# Designing a nanobody against a bacterial cupin

A lysine flanked by two aspartates marks this binding site, placing one positive charge between two negative ones. The target is a bacterial cupin domain-containing protein, and the binder is a 124-residue nanobody. All structures and outcomes here come from computational prediction of the interface, not from measurement.

Target sequence: MQGILFTRAKAEQKRVEQEWGSLTWLASKELTKSDDITVGLVVIKKGQSNPRHIHGNCSEVIHLQKGRLKHFVDKDFVFMEPGDTLVVPTGVDHYALNIGDEDAVMIVAYPSGQRHFQAVP

Starting nanobody: QVQLQESGGGLVQAGGSLRLSCTVSGRISSRSSMGWFRQAAGKGREFVAAMSWDGSSKYHTDSVKGRFTISKDSAKNTMYLQMNSLKPEDTAVYYCAHWFLVRGSGVVEIYHNWGQGTQVTVSS

This is the structural model for those sequences.
């Protein structure tokens, strides 16, 4: 595996827009040949939430940079302020509700270059 | 404190069926979840299926939907994985898991408990 610079401009050209916000991938096996890590930037619009989901092959580290979240995990929830970090183990369902007055921005990282994503009810 | 014991693994021909059991010793909170994971030789542990202990939710990884069904018998304190239409790629050690959120002073953690695993081998 070779090192690579993956620019902000390149990442933004591939941003995935959603009704609730966006996902911008920063590193992965596909984008940067990173076999062992995925990094993304997730934006959740004011008053919105992303879908409840799981990652079947890896855990997820979620670091909140901006905004305020009520982050539902399994049968419970936590509140997140900027600077907080949440770790969600593989197979545990979770989603976040933006309870703040601005877009919420979080960095997500996975110990896999090709994380699995599956929405759950 | 919860302890988990899997059983029901074995050797089966492709297309066959097995039912795995996970017997739970100790008290299981209705606020917790349980599930099945598997690990094939030389690979990482991956999610198979989960359900909340109160029965309000269950979900399966896409590769086993329609073939595997997670269920429980609360009276027997036992969780099951019914595995139908088995394929050689289902060969793995299957683990029972239990998790819930643990709150502490300044820290919130998701806590996992694992069984010791049961081998499932699907021959072609």
């Amino acid at each position: 595996m070779q090192g690579i610079l993956f620019t902000r401009a390149k990442a933004e050209q591939k941003r995935v827009e959603q009704e609730w916000g966006s996902l911008t991938w920063l590193a992965s096996k596909e984008l940067t040949k990173s076999d062992d890590i995925t990094v993304g930037l997730v934006v959740i619009k004011k008053g919105q939430s992303n879908p409840r989901h799981i990652h079947g092959n890896c855990s997820e580290v979620i670091h909140l940079q901006k905004g305020r979240l009520k982050h539902f995990v399994d049968k419970d929830f936590v509140f997140m302020e900027p600077g907080d970090t949440l770790v969600v183990p593989t197979g545990v369902d979770h989603y976040a509700l933006n309870i703040g007055d601005e877009d919420a921005v979080m960095i997500v990282a996975y110990p896999s270059g090709q994380r699995h994503f599956q929405a759950v009810p | 404190q919860v302890q988990l014991q899997e059983s029901g693994g074995g050797l089966v021909q492709a297309g066959g069926s097995l039912r795995l059991s996970c017997t739970v010793s100790g008290r299981i909170s209705s606020r917790s979840s349980m599930g099945w994971f598997r690990q094939a030789a030389g690979k990482g542990r991956e999610f198979v299926a989960a359900m909340s202990w109160d029965g309000s939710s269950k979900y399966h990884t896409d590769s086993v939907k329609g073939r595997f069904t997670i269920s429980k018998d609360s009276a027997k304190n036992t969780m099951y994985l019914q595995m139908n239409s088995l394929k050689p790629e289902d060969t793995a050690v299957y683990y029972c898991a239990h998790w819930f959120l643990v709150r502490g002073s300044g820290v919130v953690e998701i806590y996992h408990n694992w069984g010791q695993g049961t081998q499932v081998t699907v021959s072609s």

Numbering runs sequentially along each chain, without an antibody scheme. The target's charged trio is Asp74, Lys75 and Asp76, and all three of the nanobody's binding loops (CDR1, CDR2 and CDR3) reach it at the start. CDR3 also lies against target Val73, Val78, Pro89 and Val92, while CDR2 and the framework meet target Ile54 and Gly91. Each step mutates the parent sequence, meaning the best nanobody so far.

## Step 1

What happens on changing arginine 31 to glutamine, serine 57 to aspartate and histidine 112 to phenylalanine together?

Prediction: The design ranks better and becomes the parent sequence. Position 31 gives up a salt bridge to target Asp76, while position 57 gains bridges to target Arg52 and Lys75, despite the like charge of target Asp93 nearby. Phe112 extends the histidine's packing on target Pro89 to include Val92. Elsewhere, binder Trp99 gains a hydrogen bond to target Asp74, and binder Ser56 loses one to target Lys75. No single mutation can take the credit.

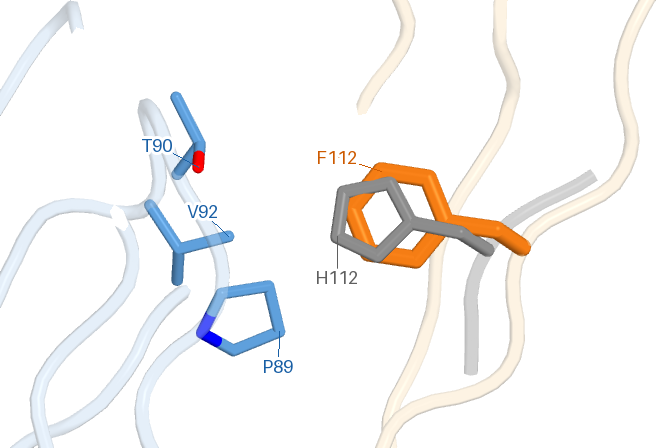
Histidine 112 to phenylalanine, with the old side chain gray, the new one orange, and target Pro89, Thr90 and Val92 blue. These views use one predicted model apiece and draw its polar contacts as dashes; the text counts only contacts that most of the models share.

## Step 2

In CDR3, what follows from changing arginine 103 to alanine?

Prediction: Computed binding goes down, so the arginine stays. It forms a salt bridge with target Asp76 and a hydrogen bond to the backbone of target Phe77. Alanine's methyl group can do neither and finds no lasting contact.

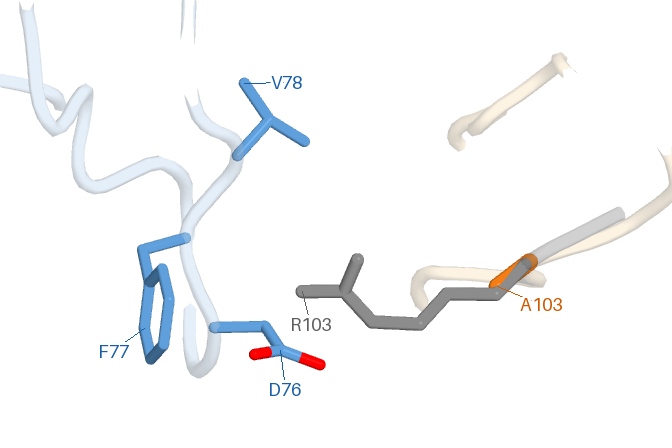
Arginine 103 to alanine, beside target Asp76, Phe77 and Val78.

## Step 3

How does the design fare on changing phenylalanine 112 to leucine?

Prediction: It scores below the parent sequence and is set aside. Phenylalanine rests against target Pro89 and Val92, whereas leucine only grazes the proline, suggesting that this nonpolar patch needs the ring's reach. A salt bridge to target Lys75 also shifts from binder Asp57 to binder Asp54.

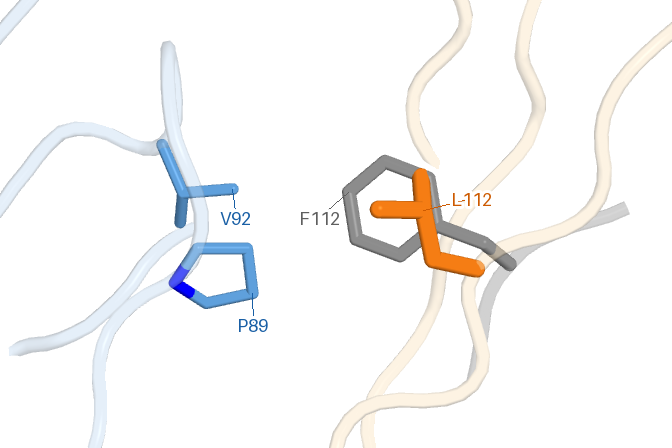
Phenylalanine 112 to leucine, with target Pro89 and Val92.

## Step 4

In CDR2, what is the effect of changing aspartate 57 to tryptophan?

Prediction: Predicted affinity is lower, and aspartate is kept. Salt bridges to target Arg52 and Lys75 give way to packing against the lysine, and binder Tyr59 loses its contact with target Asp93. A bulky, largely nonpolar ring probably suits these charged surroundings poorly.

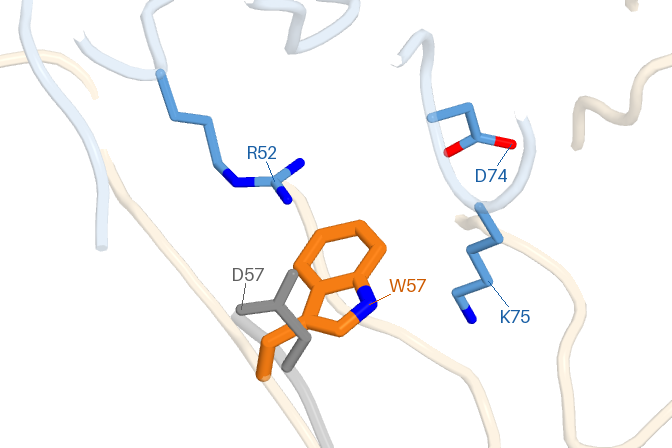
Aspartate 57 to tryptophan, near target Arg52, Asp74 and Lys75.

## Step 5

What if the mutation is arginine 103 to asparagine?

Prediction: The variant ranks worse and is dropped. Asparagine only brushes target Asp76, replacing neither the salt bridge there nor the hydrogen bond to the backbone of target Phe77. Polarity alone seems insufficient without arginine's length or charge.

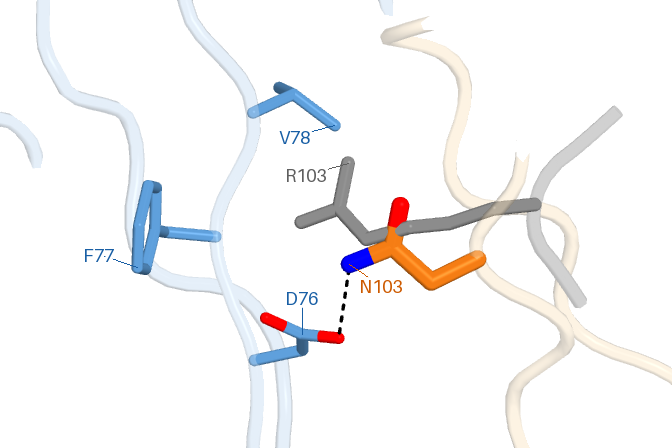
Arginine 103 to asparagine, with target Asp76, Phe77 and Val78.

## Step 6

What comes of changing tyrosine 59 to glycine in CDR2?

Prediction: The design scores far below the parent sequence, which stands. Tyrosine lies against target Ile54, Asp93 and Val120 and hydrogen-bonds to the backbone of target Gly91. With glycine, the nanobody cannot be placed reliably on the target. Losing the whole side chain plausibly removes an anchor and may also loosen the loop.

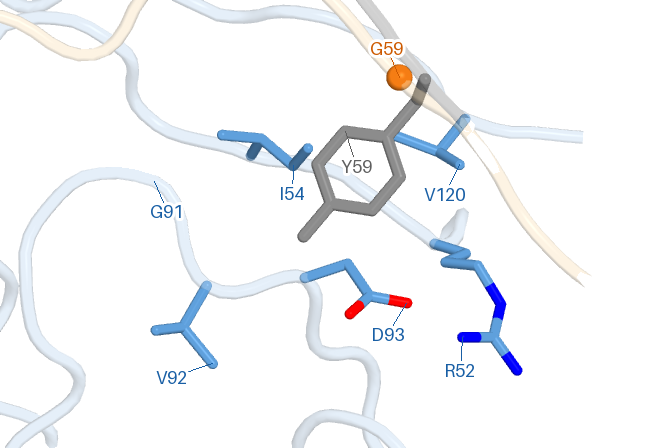
Tyrosine 59 to glycine, with target residues including Ile54, Gly91, Asp93 and Val120.

## Step 7

In CDR1, how does serine 33 to aspartate compare?

Prediction: Computed binding goes down, and serine remains. Its hydrogen bond to target Asp74 is replaced by two negative charges close together. The new aspartate does bridge to target Lys75, but binder Asp57 loses its own bridge there, and binder Trp99 loses its hydrogen bond to target Asp74. Repulsion and lost bonds likely outweigh the gain.

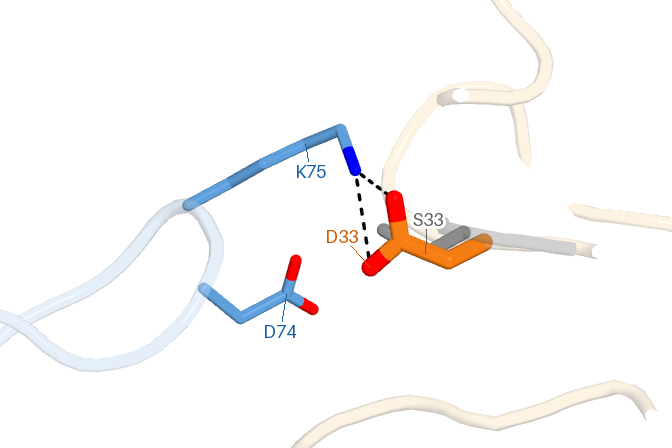
Serine 33 to aspartate, beside target Asp74 and Lys75.

## Step 8

Where does aspartate 57 to asparagine leave the design?

Prediction: It ranks about the same, so the parent sequence is retained. The salt bridges to target Arg52 and Lys75 disappear, but the neutral amide hydrogen-bonds to target Asp93, formerly a like-charged neighbor. Target Lys75 picks up a salt bridge from binder Asp54 and a hydrogen bond from binder Ser56. These exchanges appear to balance.

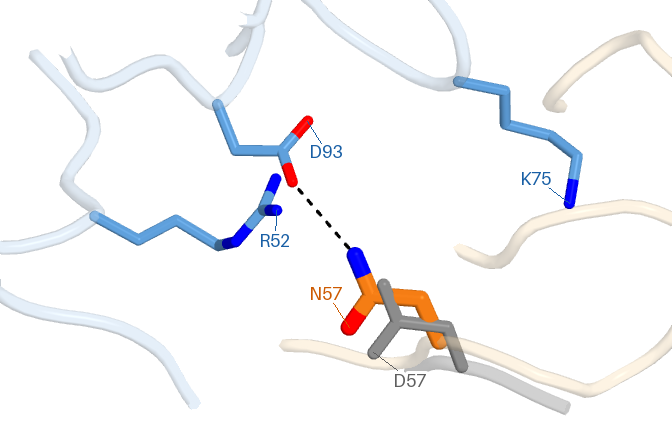
Aspartate 57 to asparagine, among target Arg52, Lys75 and Asp93.

## Step 9

What does changing tyrosine 59 to leucine do?

Prediction: Predicted affinity is far lower, and tyrosine stays. Leucine still touches target Ile54 and Val120, but loses the packing on target Asp93 and the hydrogen bond to target Gly91. Binder Leu101 also loses contact with target Asp74. Nonpolar packing apparently supplies only part of what tyrosine offers.

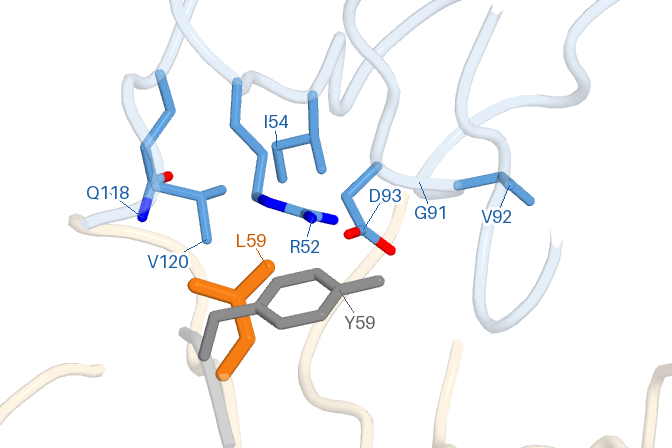
Tyrosine 59 to leucine, near target Ile54, Gly91, Asp93 and Val120.

## Step 10

How does the interface respond to isoleucine 110 to arginine in CDR3?

Prediction: The variant ranks far worse and is discarded. Isoleucine sits against target Pro89, while the arginine variant has no dependable binding position from which to read contacts. A long, charged side chain may be hard to accommodate on this nonpolar surface.

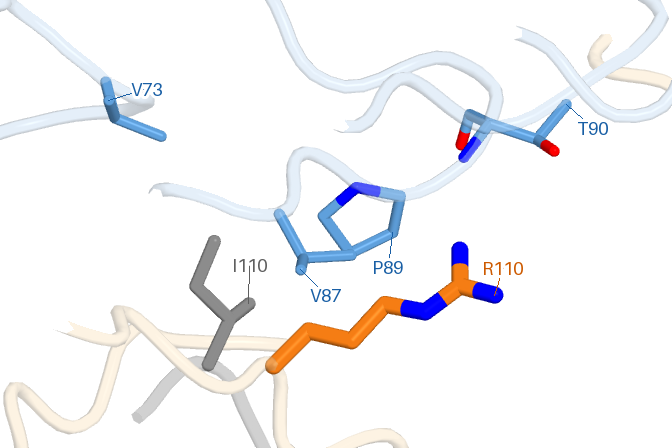
Isoleucine 110 to arginine, overlaid on the parent's pose, with target Val73, Val87, Pro89 and Thr90.

## Step 11

What results from changing glutamine 31 to asparagine?

Prediction: Computed binding is essentially unchanged, and glutamine is kept. Both amides only skim target Lys75, so shortening the side chain by one carbon has little to disturb.

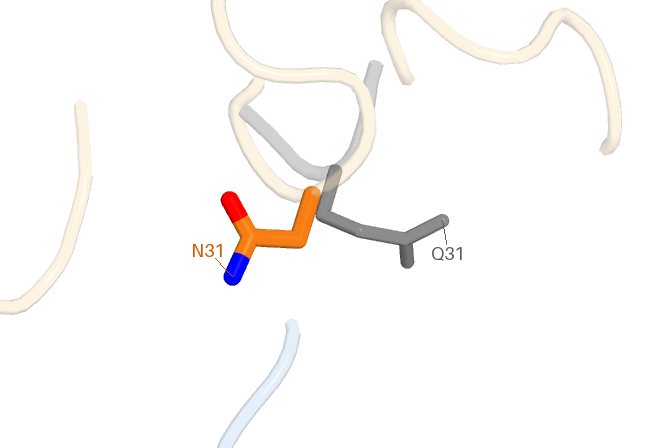
Glutamine 31 to asparagine, with no target residue close enough to draw.

## Step 12

In CDR3, what happens with leucine 101 to tryptophan?

Prediction: Predicted affinity is higher, and the mutation joins the parent sequence. Leucine rested against target Asp74. Tryptophan spreads across target Val73, Asp76 and Val78 and hydrogen-bonds to the backbone of Val73. Binder Ile110 gains contact with target Val73, while binder Val108 loses target Val78. The gain probably reflects a broad ring that both covers nonpolar surface and carries a hydrogen-bond donor.

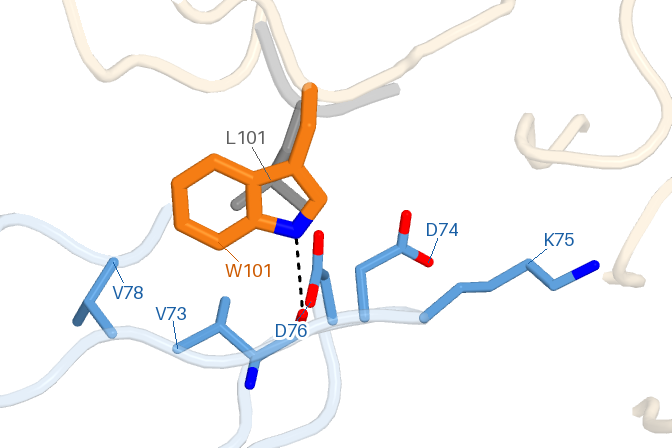
Leucine 101 to tryptophan, with target Val73, Asp74, Lys75, Asp76 and Val78.

## Step 13

What is the combined effect of aspartate 57 to methionine, arginine 103 to histidine and phenylalanine 112 to tryptophan?

Prediction: Computed binding goes down sharply, and none is adopted. Methionine touches target Arg52 without the salt bridge. Histidine packs against and hydrogen-bonds to target Asp76, but lacks arginine's salt bridge and its bond to target Phe77. Tryptophan keeps the contacts with target Pro89 and Val92. Among other shifts, binder Ile110 leaves target Val73. The two lost salt bridges are a plausible cause, though the three effects cannot be separated.

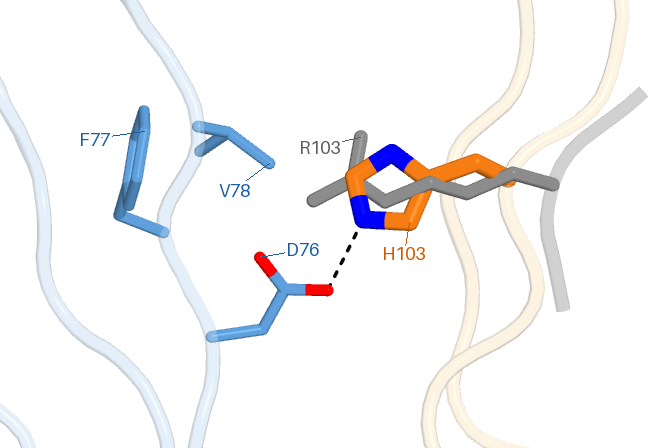
Arginine 103 to histidine, beside target Asp76, Phe77 and Val78.

## Step 14

How do glutamine 31 to tyrosine, serine 32 to alanine and tyrosine 59 to leucine fare together?

Prediction: The combination scores below the parent sequence and is left behind. Position 31 still only grazes target Lys75, and position 32 still has no regular partner. Leu59 again lacks tyrosine's contacts with target Gly91 and Asp93. Binder Asp57 loses its bridge to target Arg52, while binder Ser52 gains a hydrogen bond to target Lys75. Step 9 points to leucine as the likely cause, although the drop is smaller here.

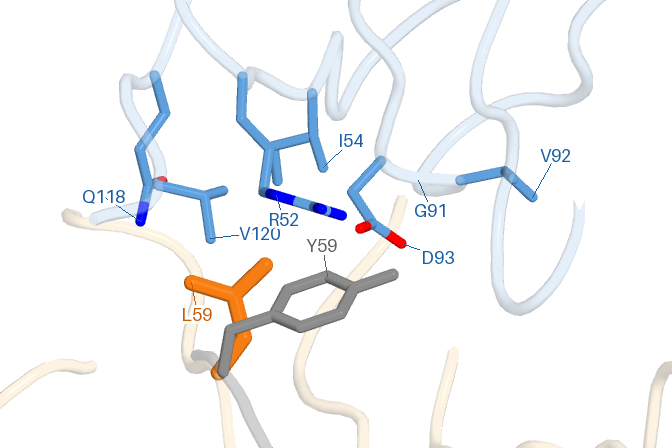
Tyrosine 59 to leucine, among target Arg52, Ile54, Gly91, Asp93 and Val120.

## Step 15

What about tyrosine 59 to threonine?

Prediction: This ranks far worse, leaving the parent sequence in place. Of tyrosine's four target partners, only Val120 remains. Threonine also has a hydroxyl group, but presumably holds it too close to the main chain to reach target Gly91.

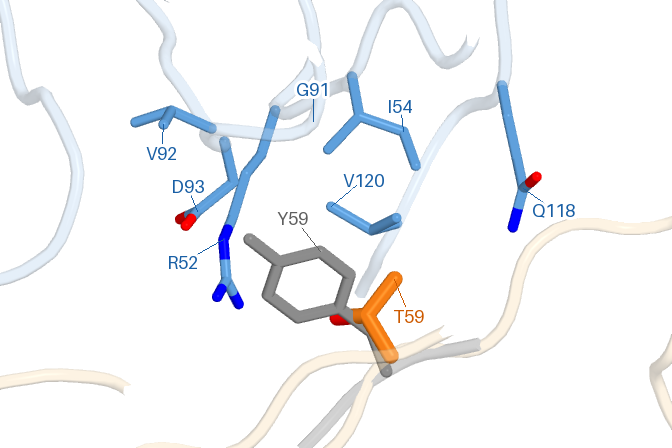
Tyrosine 59 to threonine, with target Ile54, Gly91, Asp93 and Val120.

## Step 16

What follows from combining tyrosine 59 to valine, isoleucine 110 to threonine and phenylalanine 112 to leucine?

Prediction: Predicted affinity is much lower, and all three are rejected. In the parent sequence, Tyr59 spans the patch around target Ile54, Ile110 meets target Val73, and Phe112 covers target Pro89 and Val92. The variant's placement is too uncertain to assign contacts. Shrinking three packing residues at once may leave too little to hold it, but their individual shares are unknown.

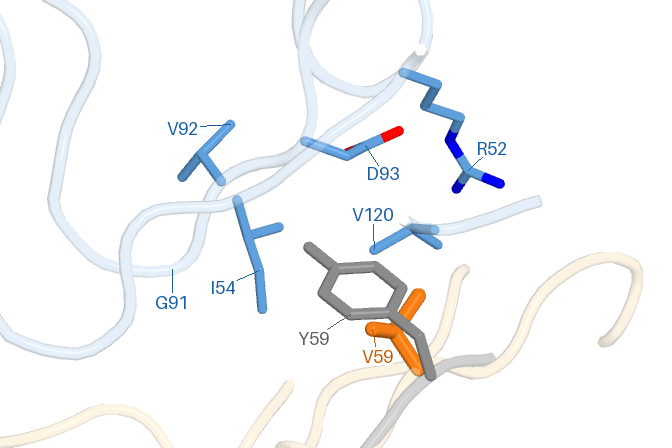
Tyrosine 59 to valine, overlaid on the parent's pose, near target Ile54, Gly91, Asp93 and Val120.

## Step 17

In CDR1, what does serine 32 to lysine do?

Prediction: The design scores about level with the parent sequence, which keeps its serine. Neither residue makes a lasting contact with the target, so the added charge seems to go unused.

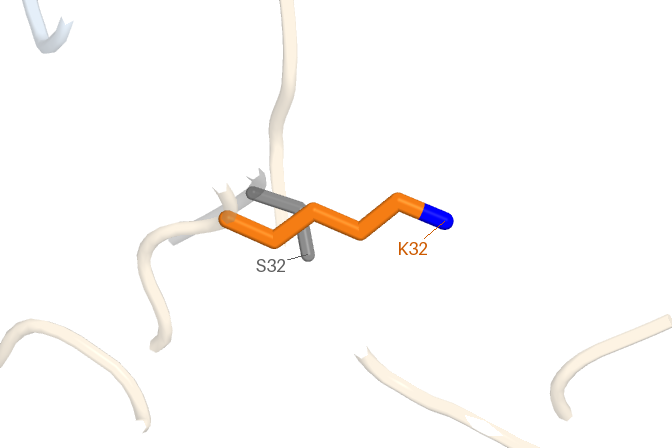
Serine 32 to lysine, with no target residue near enough to show.

## Step 18

In CDR3, how does tyrosine 111 to arginine compare?

Prediction: Computed binding goes up, and the mutation is carried forward. Neither side chain is in steady contact with the target. A hydrogen bond appears in another loop, between binder Ser52 and target Lys75, but the contacts do not clearly explain the improvement.

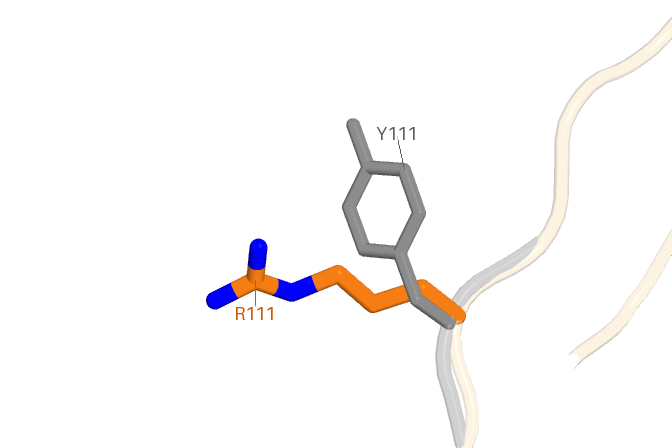
Tyrosine 111 to arginine, with no target residue close enough to appear.

## What this target wants from a binder

The design from step 18 is the best overall. It ranks far better than the start, and its interface is predicted with confidence. It carries arginine 31 to glutamine, serine 57 to aspartate, leucine 101 to tryptophan, tyrosine 111 to arginine and histidine 112 to phenylalanine.

Final nanobody: QVQLQESGGGLVQAGGSLRLSCTVSGRISSQSSMGWFRQAAGKGREFVAAMSWDGSDKYHTDSVKGRFTISKDSAKNTMYLQMNSLKPEDTAVYYCAHWFWVRGSGVVEIRFNWGQGTQVTVSS

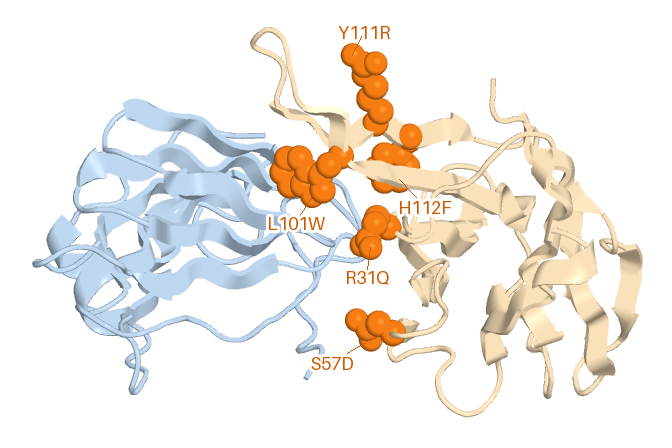
The whole final complex, with the target pale blue, the binder pale orange and side chains that differ from the start as orange spheres.

The predictions favor aromatic side chains at three binder positions. Tyr59 combines packing around target Ile54 and Val120 with a hydrogen bond to the backbone of target Gly91. Trp101 similarly covers target Val73 and Val78 while bonding to the backbone, and Phe112 spans target Pro89 and Val92, with the binder's nonpolar Ile110 alongside. Framework residues Phe37, Phe47, His60 and Asp62 also touch the target, but their importance is untested.

At the charged part of the site, the predictions favor a long, positive arginine at binder position 103 for target Asp76, and a small, neutral serine at 33 for target Asp74, which binder Trp99 also engages. Position 57 suits a compact polar residue, either aspartate or asparagine. Positions 31 and 32 appear tolerant, and arginine is preferred to tyrosine at 111 for reasons that remain unclear.

The predictions disfavor smaller side chains at binder positions 59, 103 and 112, a bulky ring at 57, arginine at 110, and a negative charge at 33 facing target Asp74.